# Mutating a minibinder against a Paraburkholderia YD repeat-containing protein

The target is a YD repeat-containing protein from Paraburkholderia.

Target sequence: MNVSNIPPAPNTYANGQKQVQFNPSGAGGQAGQYIYYDEDGKKILSQNKSANGHVGFELDYRKDGTIFSSTITGADNVDKTMIYGSK

Starting binder: SDLPVPLSPLERNIFRMMKELLAQAPPSERREILAKLYEYMKRNLKNERAVRAIRDYLYRRYVAQ

The predicted pose of the binder on its target:
């Protein structure tokens, strides 16, 4: 697993781990799901992003991979966040 | 894995996130969380048949245990 003298691929860490995964929504452009990872391959953030860049549904993760919080934008355009206890 | 309706890429992305959320949520909170997720889907997804199929699956799998 030696990556000598080759720059890392876009959206990857020097160790080869993916920094972000994009799952397009099919609407073109940048709309879709974005999953962000740390250098150990654990998810830190997952977002559903619309064409204008707005994030309407987001999950934030703890280092152990469990969900810390969810945020959903309501009809009033106000974000509502729910925080989950660790066990 | 089989909803009675095929899902678009957008619907699949949202479905995966909702499954992950409900699977980790405390059982006592899942009904309220699903209600909020259903309202989100009604606002953001146009295919009502897909919305109902997702809601029904999530209810059976995570709420009605």
């Amino acid at each position: 697993m030696n990556v000598s003298n080759i720059p890392p691929a876009p959206n990857t860490y020097a160790n080869g781990q993916k920094q972000v995964q994009f799952n397009p929504s099919g609407a073109g452009g940048q709309a879709g799901q974005y999953i962000y990872y740390d250098e150990d391959g654990k998810k830190i953030l997952s977002q559903n992003k619309s064409a204008n860049g707005h994030v309407g549904f987001e999950l934030d993760y703890r280092k152990d991979g469990t969900i810390f919080s969810s945020t959903i934008t309501g009809a009033d355009n106000v974000d509502k966040t729910m925080i989950y206890g660790s066990k | 894995s089989d909803l009675p309706v095929p899902l678009s890429p957008l619907e699949r992305n949202i479905f995966r996130m909702m499954k992950e959320l409900l699977a980790q949520a405390p059982p006592s909170e899942r009904r309220e969380i699903l209600a909020k997720l259903y309202e989100y889907m009604k606002r953001n997804l146009k295919n009502e048949r897909a919305v109902r199929a997702i809601r029904d699956y999530l209810y059976r799998r995570y709420v009605a245990q």

Every structure and binding outcome here is predicted, and none is measured.

## P9K

What happens when binder Pro9, in helix 1, becomes lysine?

Prediction: The mutant is far less likely to bind, by the model. Pro9 rests against target loop residue Ser25, whereas the mutant has no reliable docking position. Proline's rigidity may help shape this end of the helix.

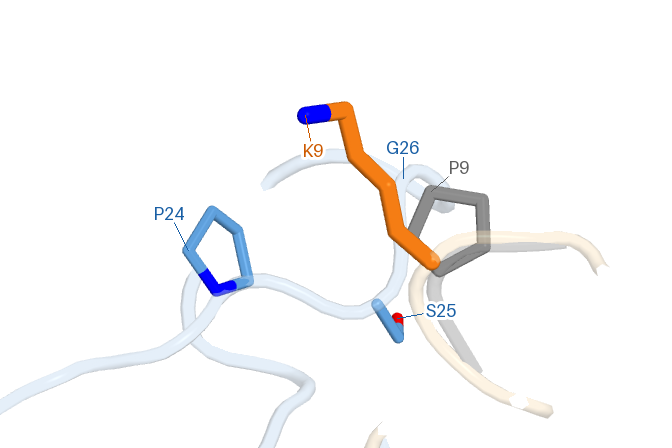
P9K overlaid on the parent pose near target Ser25, with the old side chain gray, the new orange and target residues blue. Throughout, dashed lines are the polar contacts of just the one model drawn; only those that persist from model to model count as bonds in the text.

## M17F

Can phenylalanine replace Met17 in binder helix 1?

Prediction: The swap is predicted to be strongly deleterious. Met17 nestles among target Gln33, Ser46, Gln47, Phe57 and Leu59. The ring trades Gln47 for Ile35, while binder Tyr40 loses target Ile72 and binder Arg43 loses Gly74. Its rigid bulk may displace helix 2.

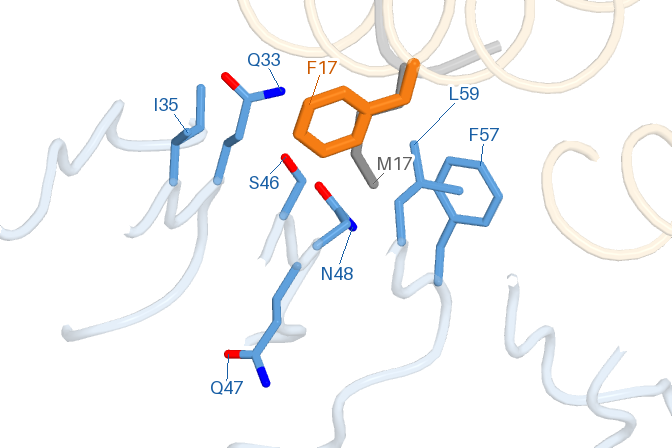
M17F among target Gln33, Ile35, Ser46, Phe57 and Leu59.

## E20P

What does proline do at binder Glu20, in helix 1?

Prediction: It is expected to reduce affinity sharply. Glu20 forms a salt bridge with target Lys43, and both hydrogen-bonds to and leans on Tyr61. The mutant docks differently, with Pro20 against target Tyr36, Leu45 and Gln47. Proline removes the charge and probably distorts the helix.

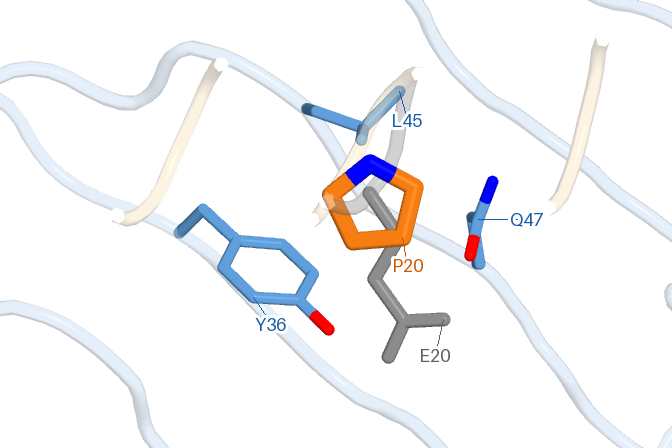
E20P near target Tyr36, Leu45 and Gln47, with the parent overlaid on the new pose.

## Y40E

How does glutamate fare at Tyr40, in binder helix 2?

Prediction: This mutation is predicted to impair binding. Tyr40 hydrogen-bonds to target Asn48 and covers Gly56, Phe57 and Ile72. Glutamate keeps only Ile72 and gains a salt bridge to Lys80. Binder Arg43 loses its contacts and sits near that same positive lysine. The new ion pair apparently cannot repay these losses.

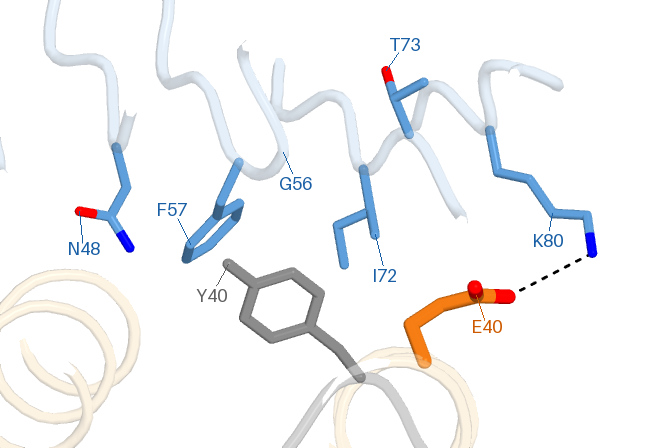
Y40E with target Asn48, Phe57, Ile72 and Lys80.

## E20Y

Could tyrosine serve at binder position 20?

Prediction: The model makes binding much less likely, and finds no dependable pose. Tyrosine can hydrogen-bond, but lacks the charge that pairs Glu20 with target Lys43.

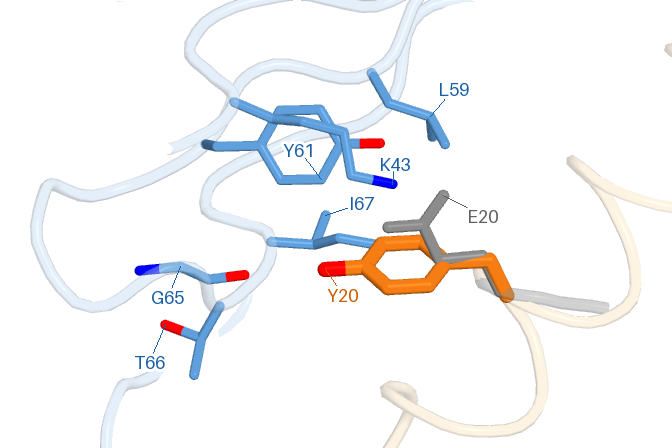
E20Y overlaid on the parent pose beside target Lys43 and Tyr61.

## E20R

And if the charge of binder Glu20 is reversed?

Prediction: Arginine is predicted to be very harmful. No convincing complex emerges, plausibly because attraction to target Lys43 turns into repulsion.

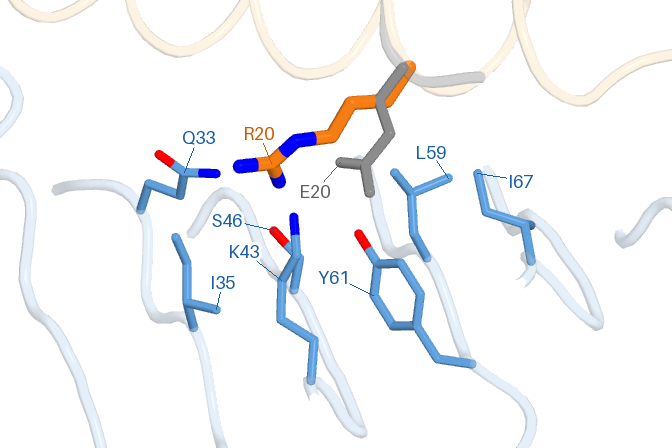
E20R overlaid on the parent pose near target Lys43, Leu59 and Tyr61.

## E20L

What about a hydrophobic leucine there?

Prediction: A steep fall in affinity is expected, and the binder's placement is uncertain. Leucine suits helices but offers neither the salt bridge nor the hydrogen bond. Together, these substitutions suggest that target Lys43 and Tyr61 favor a carboxylate.

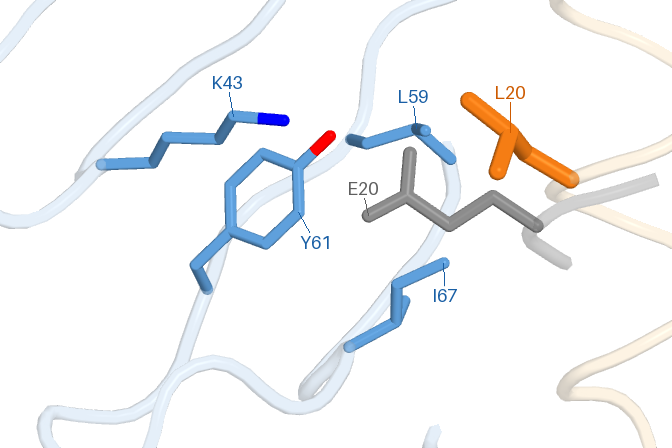
E20L beside target Lys43, Leu59, Tyr61 and Ile67.

## R43E

What follows when Arg43, in binder helix 2, becomes glutamate?

Prediction: The change is predicted to be deleterious. Arg43 hydrogen-bonds to the backbone of target Thr73 and lies along Gly74 and Ala75. Glutamate touches only Ala75, being shorter and unable to donate that bond.

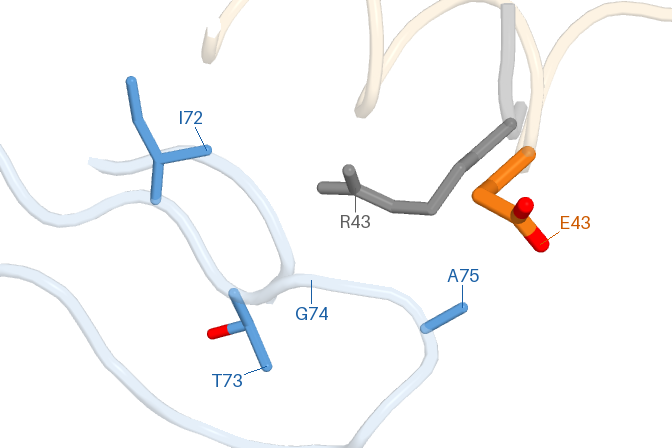
R43E beside target Thr73, Gly74 and Ala75.

## R43Q

Can neutral glutamine stand in for binder Arg43?

Prediction: This mutant is less likely to bind, by the model. Glutamine touches target Ala75 and hydrogen-bonds to its backbone, but loses Thr73 and Gly74. A bond to a different partner seems an incomplete substitute.

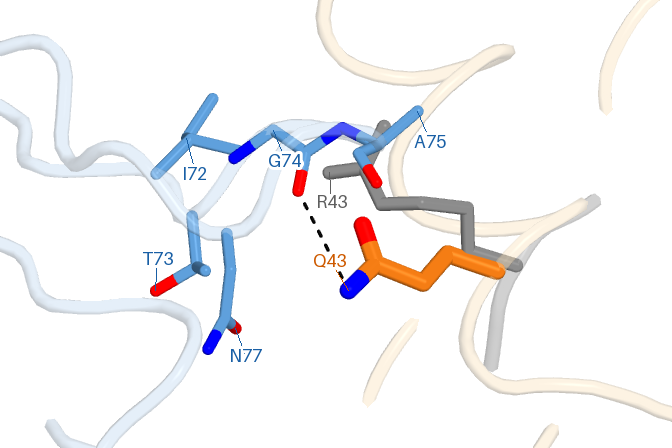
R43Q near target Thr73, Gly74, Ala75 and Asn77.

## R43S

How does a small serine do at the same position?

Prediction: It is predicted to impair binding severely. Serine makes no lasting target contact, presumably because it cannot span the gap that arginine crosses.

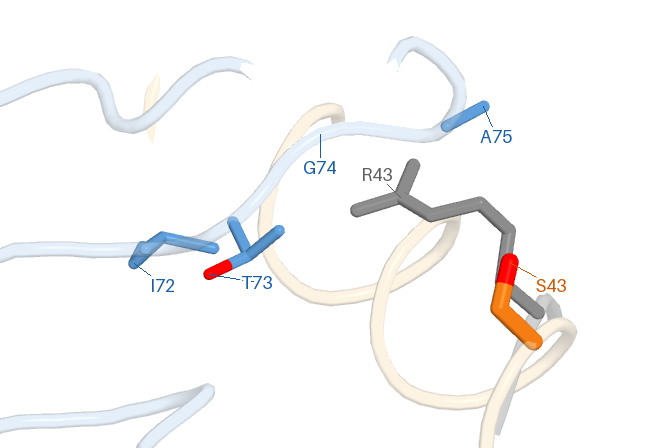
R43S opposite target Thr73, Gly74 and Ala75.

## M17Q

Is glutamine, similar in size, interchangeable with binder Met17?

Prediction: Affinity is expected to drop greatly. Glutamine retains target Phe57 and Leu59 and hydrogen-bonds to Ser46 and Asn48, but loses Gln33 and Gln47. Binder Asn13 also loses Gln33. Taken with M17F, this suggests the site prefers a side chain both nonpolar and flexible.

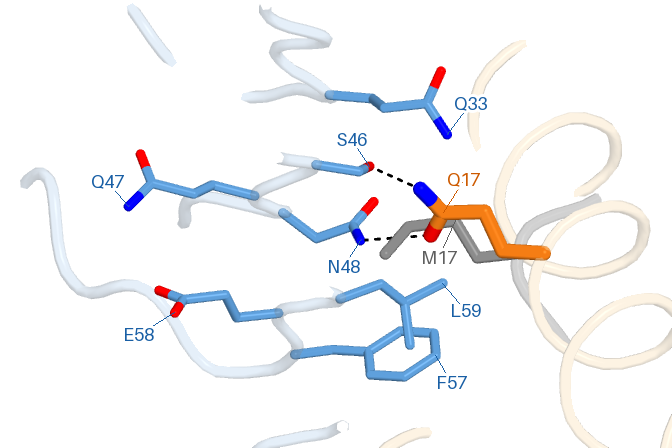
M17Q among target Ser46, Asn48, Phe57 and Leu59.

## A25E

What does glutamate do at Ala25, in the loop between the binder's helices?

Prediction: The mutation is predicted to be highly harmful. Ala25 only grazes target Tyr84, yet the mutant has no trustworthy pose. So slight a contact does not explain the result, though a larger, charged group may fit poorly here.

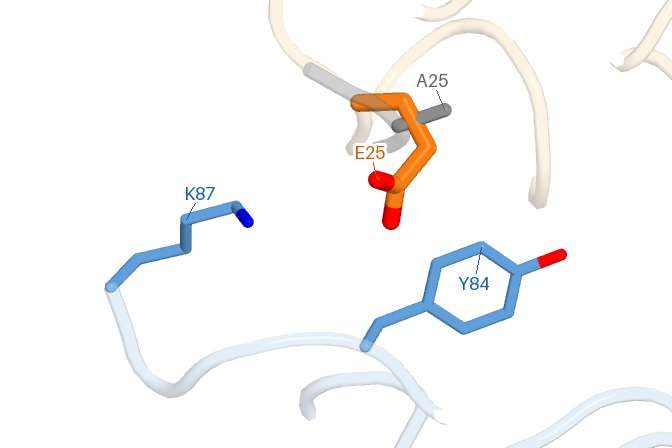
A25E near target Tyr84 and Lys87.

## L10H

What if Leu10, in binder helix 1, becomes histidine?

Prediction: Histidine is predicted to improve binding. Both residues rest on target Ser25 and share a backbone-to-backbone hydrogen bond with it, so the contacts do not explain the gain. A more polar side chain may suit this loop. L10H joins the parent sequence.

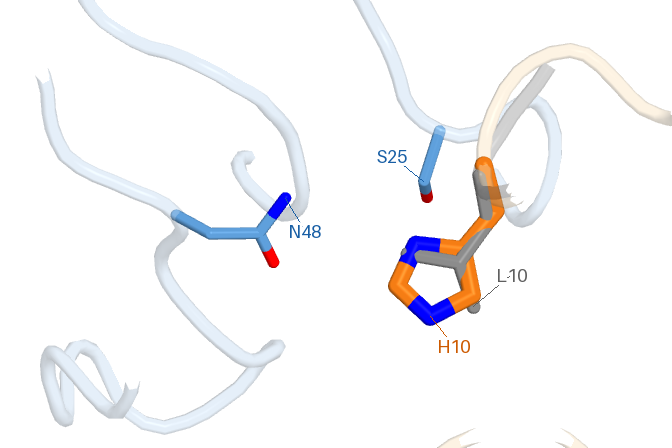
L10H near target Ser25 and Asn48.

## R43Y

In this new parent sequence, can tyrosine replace binder Arg43?

Prediction: By the model, the mutant is far less likely to bind, and its docking is unresolved. A stiff ring probably cannot reproduce arginine's reach to the backbone of target Thr73.

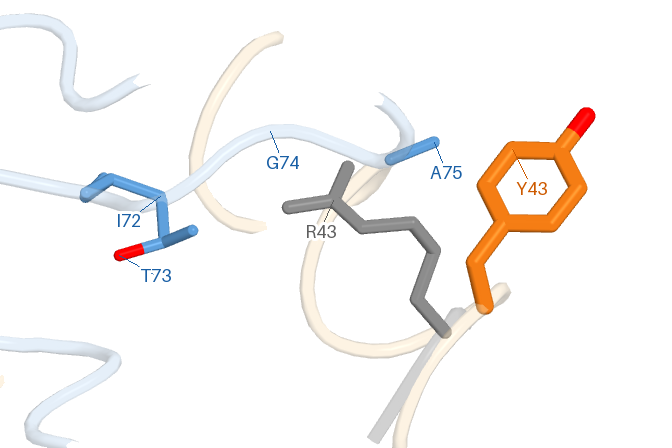
R43Y overlaid on the parent pose beside target Thr73, Gly74 and Ala75.

## K36S

What comes of shortening Lys36, in binder helix 2, to serine?

Prediction: The mutation is expected to enhance affinity. Lys36 lies against target Met82, while serine makes no persistent contact. The contacts leave the benefit unexplained, although removing a long, charged chain from beside a hydrophobic residue could help. K36S is carried into the parent sequence.

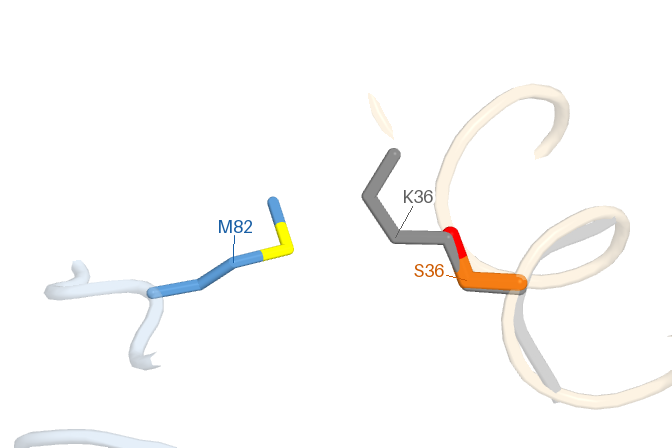
K36S beside target Met82.

## P4D

Does aspartate at Pro4, in the binder's N-terminal loop, matter?

Prediction: It is predicted to be neutral. Neither residue holds a steady contact with the target, which probably accounts for the tolerance. The parent sequence keeps Pro4.

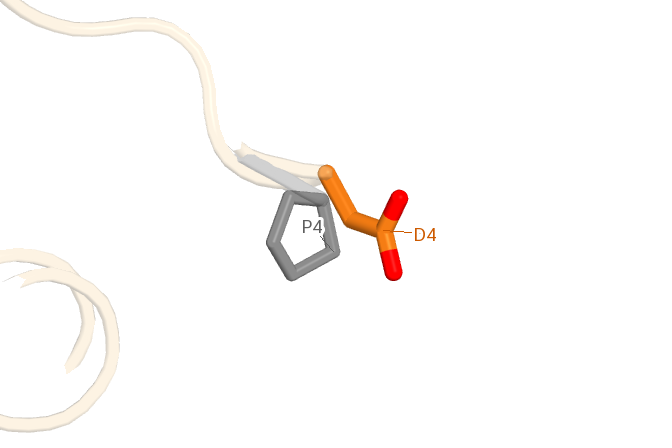
P4D, with no target residue close enough to draw.

## What this target wants from a binder

The best design, L10H/K36S, is far more likely to bind than the starting binder, by the model, and its interface is confidently predicted.

Final binder: SDLPVPLSPHERNIFRMMKELLAQAPPSERREILASLYEYMKRNLKNERAVRAIRDYLYRRYVAQ

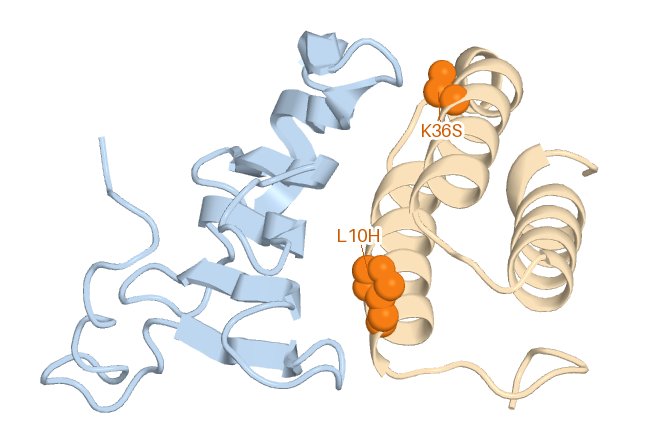
The final complex, with the target pale blue, the binder pale orange and the mutated side chains as orange spheres.

The predictions favor two helices laid across the target's strands. On binder helix 1, they favor a flexible, nonpolar Met17 against target Phe57 and Leu59, and an acidic Glu20 facing target Lys43 and Tyr61. Binder Pro9 and His10 meet the target's Ser25 loop. On helix 2, they favor an aromatic Tyr40 over target Gly56, Phe57 and Ile72, a long Arg43 donating a hydrogen bond to the Thr73 backbone, and a small serine over lysine at position 36. Tyr40's bond to target Asn48 is absent from the final model, so its packing may matter more.

Binder Met18, Leu21, Ile33 and Leu37 add hydrophobic packing, and Asn13, Arg16 and Gln24 add hydrogen bonds, though none of these is tested by mutation.

The predictions disfavor every replacement tried for binder Glu20 and Arg43, as well as phenylalanine or glutamine at 17, lysine at 9, and glutamate at 25 or 40. As Y40E and M17Q suggest, a new salt bridge or hydrogen bond need not make up for the packing it displaces.